Scientist: The binder covers a mixed surface on a nucleotidyltransferase domain-containing protein from Campylobacterota: a largely hydrophobic helix face, an acidic patch of loop and strand, and an aromatic cluster.

The target sequence is MTNIENIKLEIIKQLKPLNIDRIVLFGSHAYGKPHQDSDIDLYVVTNDDFMPQSWREKSKIYLKIANRLDDIMSTTPVDLIVHTKQMYQKFKELNSSFYKNDILRGQVLWQQN

The starting minibinder, 85 residues long, is NELIKEMKEKFGLSDEEEEILREKFDELIELMIKKIKGEVGGFRKEIRKIFEDAGLSEQQLTKLVFVASFILGIMRDEIIEELEQ

This is the structural model for those sequences.
């Protein structure tokens, strides 16, 4: 028995006070058969309404979420993806395989409104 | 590469650590491509393997695995776009 349900609740608890749009669990823990060494694949969309124009801007957005999850990520292998709303809309509009096959099939842990 | 320079500043990488990260960069990208295709079970374990032959202390290895994970997480959307093109 993994403690995945406890980890999901902690992720929601840590990220919910931030002004985020949604948290999606994808990959093997959402719709596959996770193994002992499987990473938790986590997708977070912030309410930032801009397209990052530099790696510095992207790293700021990523670290805002990653720093909030620091305790979880120190003990659990989490693959974190962080998008602004504009990045999310871009992948959605392109109908990318990431959006179709991973995000749409994922478990929405939390979504604003 | 601008992102590696930012990570050096953010995490206090030595010149040696930065150089190793640059040397292994192509392998890290190949690993992320495999991860996106669902061909990797333990992503952080595989990142660690990439750095194991560089003669690093355990502290340095742990630091570089963490930094590489951050870089790949930030770059994932560009890598996905390249694969979709």
């Amino acid at each position: 028995m993994t403690n995945i349900e406890n980890i999901k609740l902690e992720i929601i608890k840590q990220l919910k006070p931030l002004n985020i749009d949604r948290i999606v669990l994808f990959g093997s823990h959402a719709y596959g058969k996770p193994h002992q060494d499987s990473d938790i694949d986590l997708y977070v969309v912030t309410n930032d309404d801009f397209m990052p124009q530099s790696w510095r801007e992207k790293s700021k957005i990523y670290l805002k979420i990653a720093n909030r999850l620091d305790d979880i990520m120190s003990t659990t292998p989490v693959d974190l993806i962080v998008h602004t709303k504009q990045m999310y809309q871009k992948f959605k509009e392109l109908n990318s395989s990431f959006y179709k096959n991973d995000i749409l099939r994922g478990q929405v842990l939390w979504q604003q409104n | 590469n601008e992102l590696i320079k930012e990570m050096k500043e953010k995490f206090g990488l030595s010149d040696e650590e930065e150089e190793i990260l640059r040397e292994k960069f192509d392998e890290l990208i190949e690993l992320m491509i495999k991860k996106i295709k669902g061909e990797v079970g333990g992503f952080r374990k595989e990142i660690r393997k990439i750095f194991e032959d560089a003669g690093l202390s355990e502290q340095q290895l742990t630091k570089l695995v963490f930094v590489a994970s951050f870089i790949l997480g930030i770059m994932r959307d560009e890598i996905i776009e390249e694969l979709e093109q």

Colleague: All structures and binding effects here are computed, not measured. Each variant is compared with the baseline, the best design so far, and its swaps are kept only if it scores higher.

Scientist: What does F43V do in the binder's third helix?

Colleague: Predicted affinity holds steady. Valine gives up the ring's contact with target D79 but keeps the backbone hydrogen bond to D39, so the ring seems dispensable.

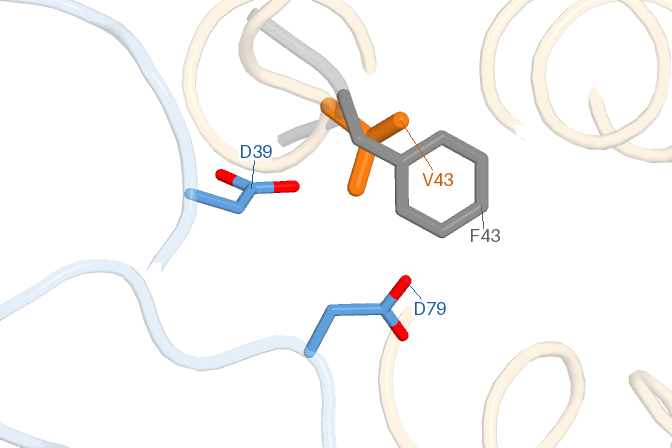
F43V near target D39 and D79, with the old side chain gray, the new one orange and target residues blue. In every panel, a dashed line is a polar contact in that particular model; the text goes by what most predictions agree on, which may be fewer bonds.

Scientist: And I80L, in the fourth helix?

Colleague: It scores level with the baseline. Leucine, similarly sized and hydrophobic, meets target F91 and F98 just as isoleucine does.

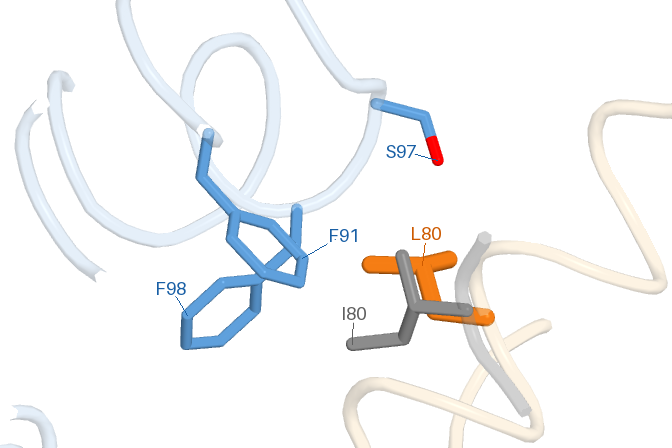
I80L beside target F91, S97 and F98.

Scientist: How about F70A, in the same helix?

Colleague: That is computed to be favorable and becomes the baseline. Alanine keeps the contact with target Y62 and gives up L63, which binder F11 now reaches. Binder R44 also gains a backbone hydrogen bond to target D39. Removing the ring may let the helices settle better, despite some lost contact with target F91.

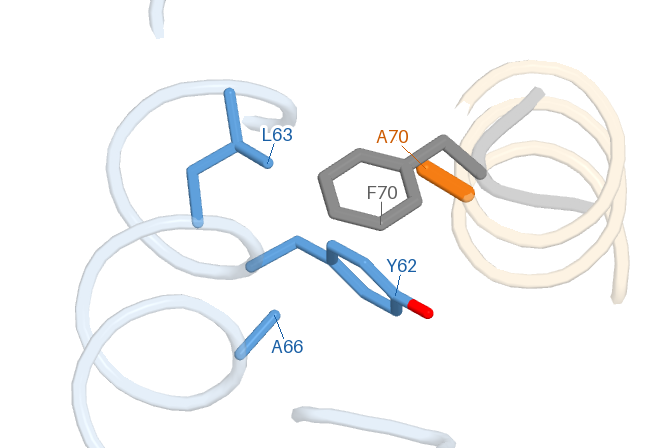
F70A beside target Y62, L63 and A66.

Scientist: What about D77Q?

Colleague: Predicted affinity hardly moves. Aspartate hydrogen-bonds to target H83, whereas the longer glutamine rests against F91 instead, apparently an even trade.

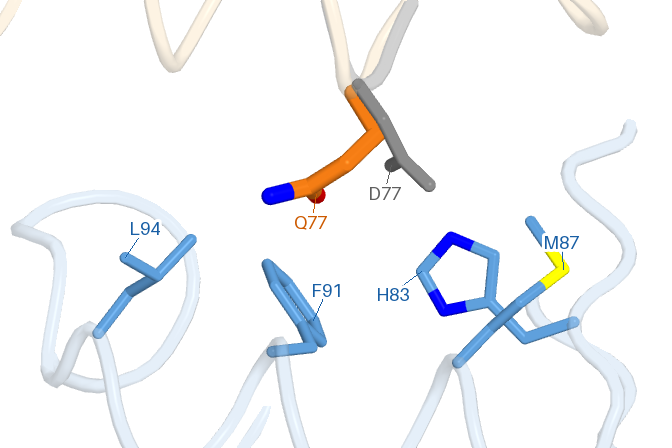
D77Q among target H83, M87, F91 and L94.

Scientist: And E9R+K35Q?

Colleague: The pair scores below the baseline. Binder K35, in the second helix, forms salt bridges with target D39, D41 and D79, and neutral glutamine loses them all. Position 9, in the first helix, only grazes target R56 beforehand, so I suspect the lost lysine, though neither swap is isolated.

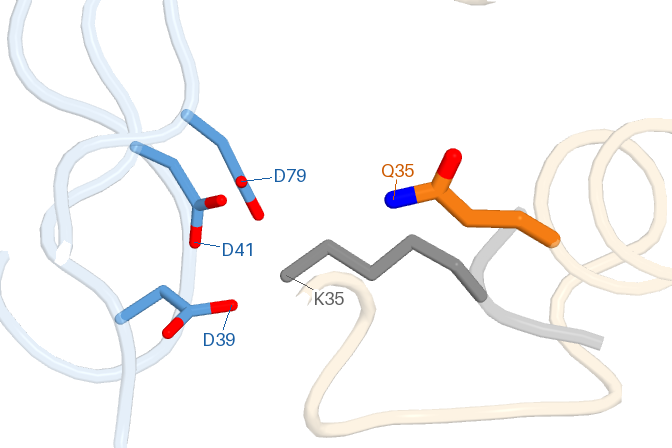
K35Q beside target D39, D41 and D79.

Scientist: What happens with M7F+K35I?

Colleague: Predicted affinity falls. Binder F7 makes fuller contact with target S59 and L63 than methionine does, but isoleucine cannot pair with the aspartates. Both variants lacking K35 suggest this patch prefers a positive charge, although both also lose binder E6's salt bridge to target R56.

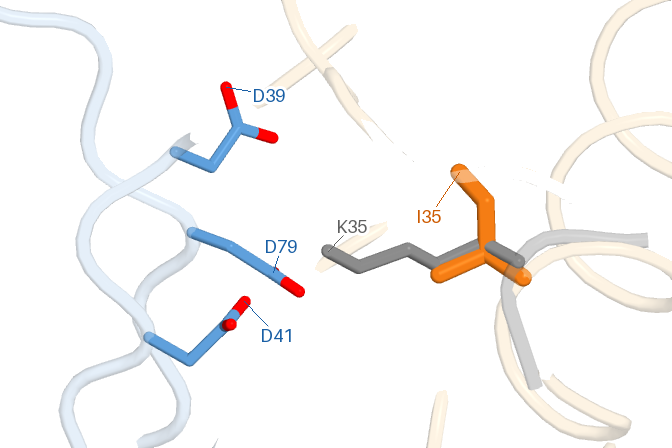
K35I beside target D39, D41 and D79.

Scientist: How does E6D+F43M fare?

Colleague: It is computed to be neutral. The shorter aspartate retains the salt bridge to target R56 and adds a hydrogen bond to S59. Methionine, like valine earlier, preserves the backbone bond to target D39.

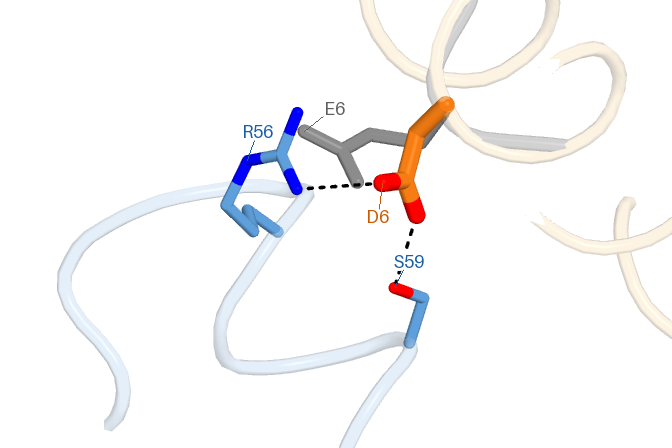
E6D beside target R56 and S59.

Scientist: And R76F, in the fourth helix?

Colleague: Predicted affinity rises sharply, making this the baseline. Arginine forms a salt bridge with target D79 and touches I81 and F98. Phenylalanine nestles among I81, H83, F91 and F98, while binder R44 takes over the bridge to D79. The likely gain is that a ring suits this largely hydrophobic pocket while the aspartate still has a partner.

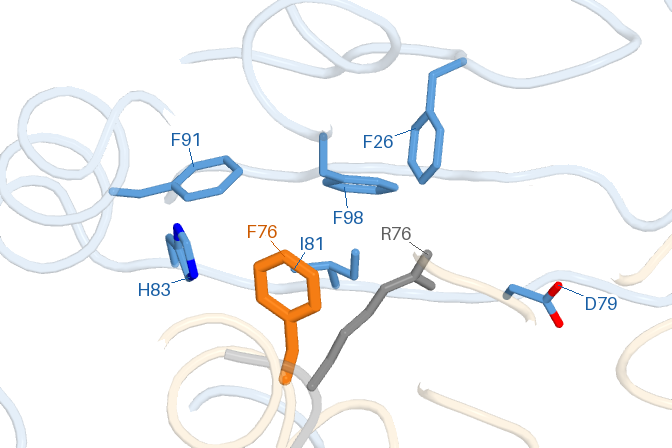
R76F with target D79, I81, H83, F91 and F98.

Scientist: What about K10Y+G73M?

Colleague: They score above the baseline, and both are carried forward. Tyrosine keeps lysine's contact with target L63 and adds a hydrogen bond to N67. Glycine only brushes target Y62 and L80, while methionine lies against both and D79, plausibly filling a gap. Either swap could contribute.

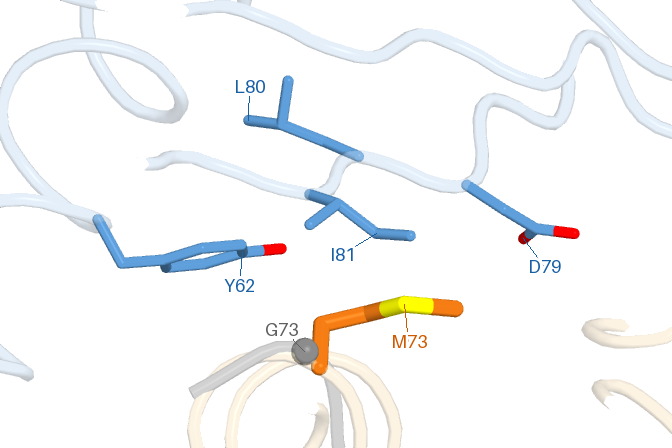
G73M beside target Y62, D79, L80 and I81.

Scientist: And E84Q, near the binder's C-terminus?

Colleague: Predicted affinity is essentially unchanged. Both side chains lean on target L94 and S96, so the charge appears unimportant.

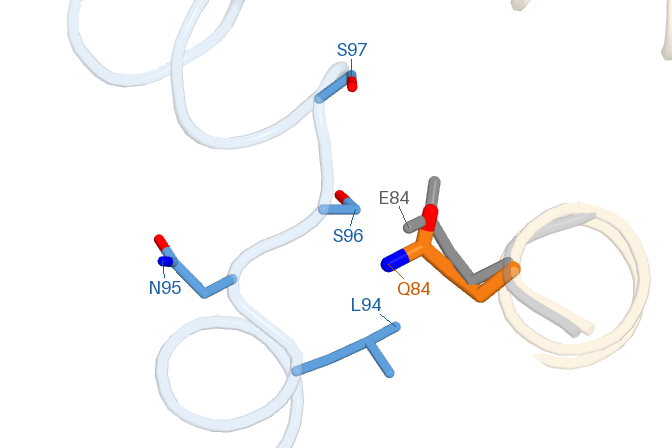
E84Q beside target L94, N95, S96 and S97.

Scientist: What does E2M+Y10Q do?

Colleague: It scores about the same. Position 2 skims target W55 either way. Glutamine loses the hydrogen bond to target N67 and most contact with L63, hinting that binder M73 matters more than Y10 in the earlier pair.

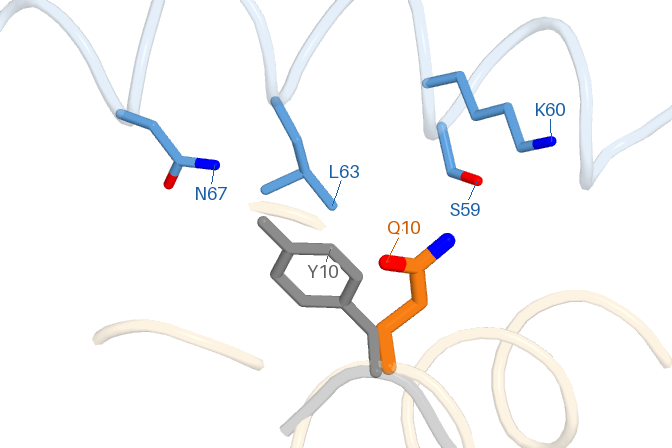
Y10Q near target S59, K60, L63 and N67.

Scientist: How about R44L, in the third helix?

Colleague: That is computed to be unfavorable. Leucine preserves the backbone bond to target D39 and the contact with P77. It cannot reproduce arginine's salt bridge to D79 or hydrogen bond to the V78 backbone, which probably explains the cost.

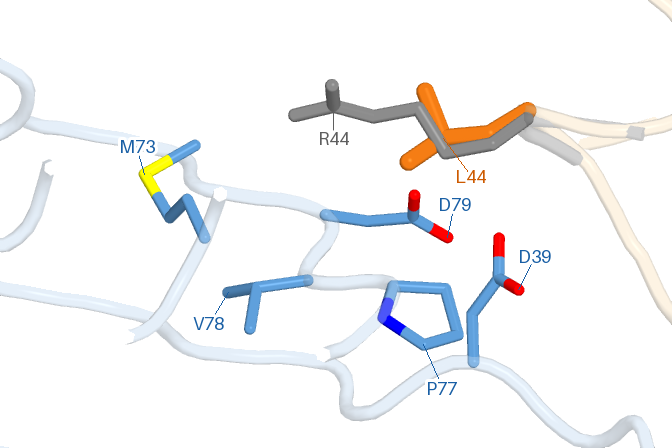
R44L near target D39, P77, V78 and D79.

Scientist: And M75V+F76Y?

Colleague: Predicted affinity falls steeply. Valine still touches target W55, and tyrosine keeps I81 and F98 but loses F91. A hydroxyl may fit that pocket poorly, and β-branched valine is less suited to a helix, but their effects cannot be separated.

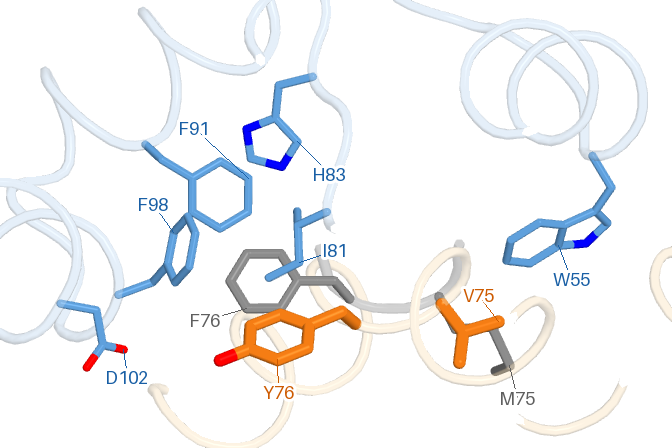
M75V+F76Y with target W55, I81, H83, F91 and F98.

Scientist: What about N1E, at the binder's N-terminus?

Colleague: It scores far below the baseline. Neither residue has a lasting contact with the target. Binder R44 loses its bridge to target D79, but the contacts do not explain how this swap causes that, or so large a drop.

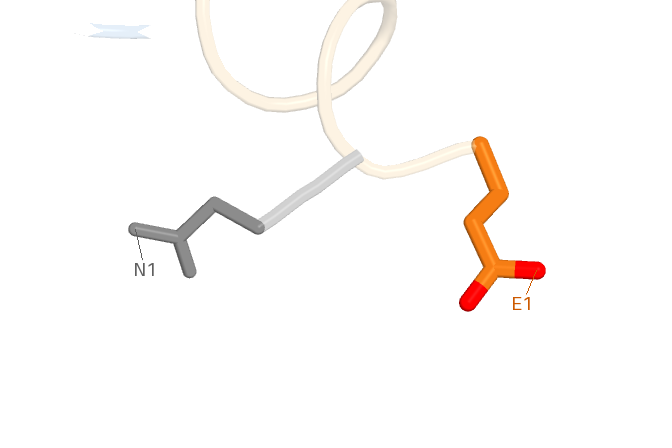
N1E, with the old binder laid onto the new pose and no target residue near enough to draw.

Scientist: How does F66H+I74S fare, in the fourth helix?

Colleague: It is computed to be strongly unfavorable. Isoleucine sits against target W55, K58, S59 and Y62, and small, polar serine retains only W55. Histidine leaves the target's M73 for L63 and N67, and the binder's first helix shifts its contacts toward W55. Lost hydrophobic burial is a likely cause, though either swap may be responsible.

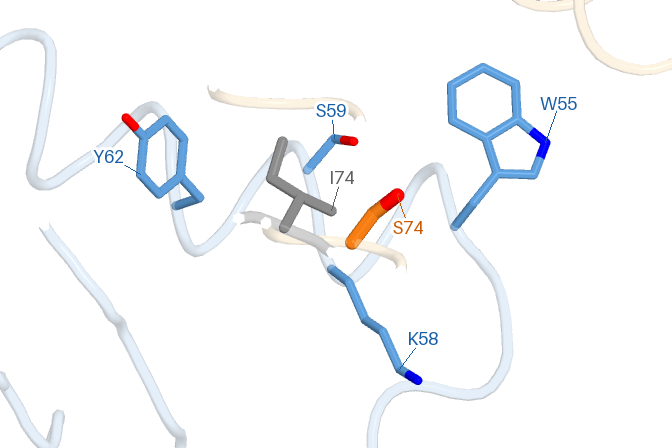
I74S beside target W55, K58, S59 and Y62.

Scientist: And E78M?

Colleague: Predicted affinity falls. Methionine still lies against target W55 but cannot form glutamate's salt bridge to K58, and binder I74 loses its backbone bond to that lysine. The charge seems to matter here.

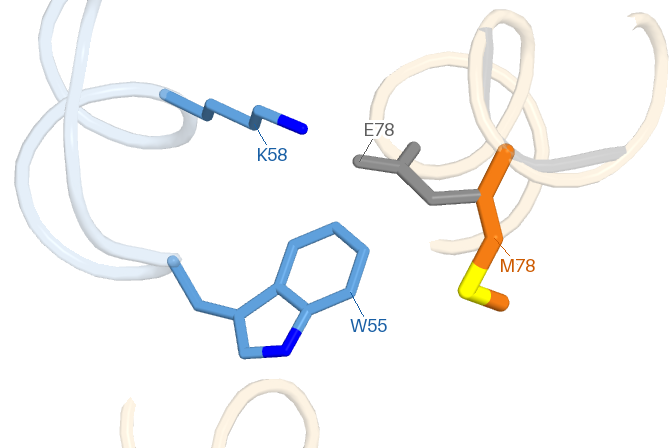
E78M beside target W55 and K58.

Scientist: What about K45R, in the third helix?

Colleague: It scores on a par with the baseline. Lysine forms a salt bridge with target D37, which arginine scarcely reaches, so that bridge probably adds little.

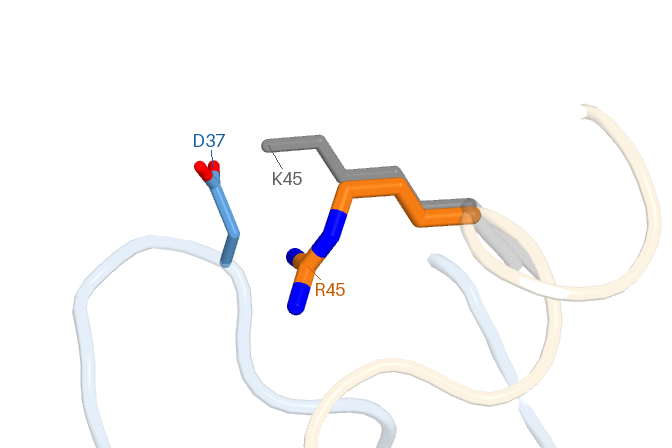
K45R beside target D37.

Scientist: And E6F, in the first helix?

Colleague: The swap is computed to be neutral. Phenylalanine gives up target W55 and the salt bridge to R56, but spreads across R56, S59 and L63. The added packing may offset the lost charge pairing.

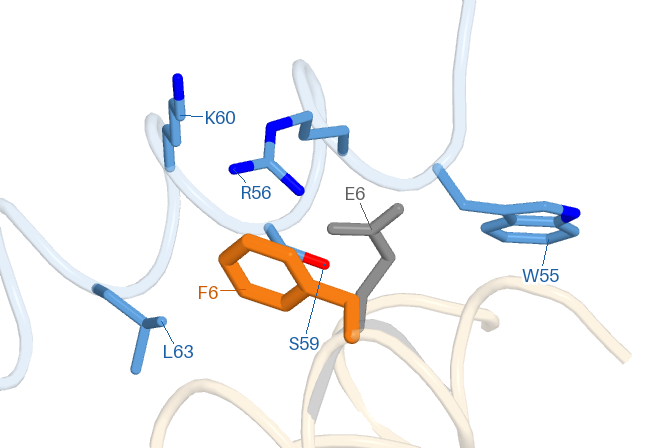
E6F near target W55, R56, S59, K60 and L63.

Scientist: What happens with Y10D+R44P?

Colleague: It scores below the baseline. Aspartate leaves target L63 and N67 to pair with R56, which loses its bridge to binder E6. Proline keeps only target P77. It lacks both arginine's charge and a backbone NH, and the bonds to D39, V78 and D79 disappear. That agrees with R44L, although Y10D may contribute.

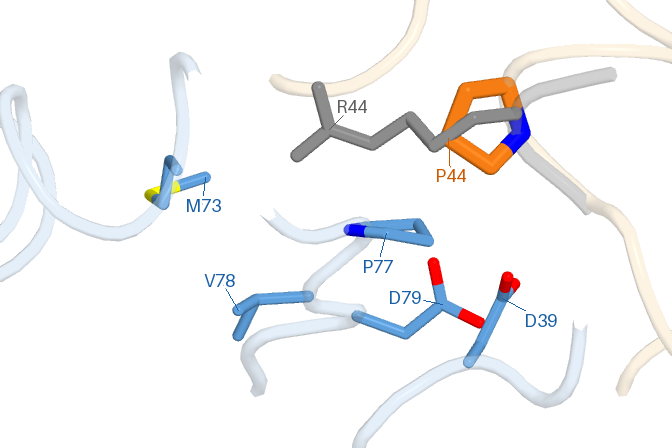
R44P near target D39, P77, V78 and D79.

Scientist: Which design comes out best overall?

Colleague: The one carrying K10Y+F70A+G73M+R76F. It scores far above the starting design, and its interface is predicted with confidence.

Its sequence is NELIKEMKEYFGLSDEEEEILREKFDELIELMIKKIKGEVGGFRKEIRKIFEDAGLSEQQLTKLVFVASAILMIMFDEIIEELEQ

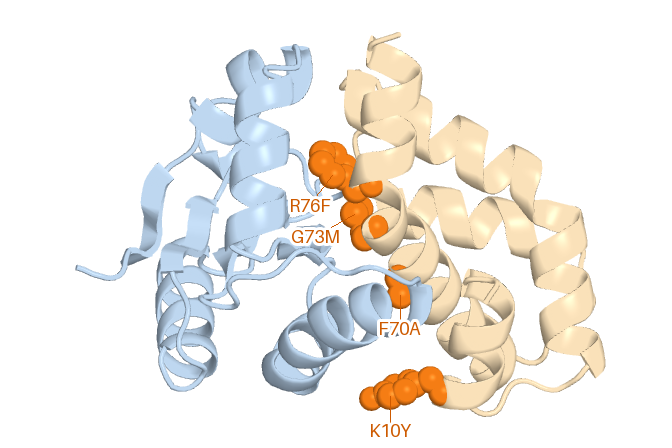
The final complex, with the target pale blue, the binder pale orange and the changed side chains as orange spheres.

Scientist: So what does this target want from a binder?

Colleague: The predictions favor a largely hydrophobic fourth helix on the binder. That means phenylalanine at 76 for the pocket of target I81, F91 and F98, and small alanine at 70 beside Y62. On evidence from paired swaps, it also means methionine at 73 and isoleucine at 74 against the Y62 and W55 face.

Around that core, they favor complementary charges: binder R44 and probably K35 for the acidic patch around target D79, and binder E78 for target K58. Binder positions 6, 43, 45, 77, 80 and 84 tolerate the alternatives tried.

They argue against removing those key charges, and against glutamate at position 1, for unclear reasons. More tentatively, they disfavor a small polar residue at 74 or a hydroxyl on the ring at 76.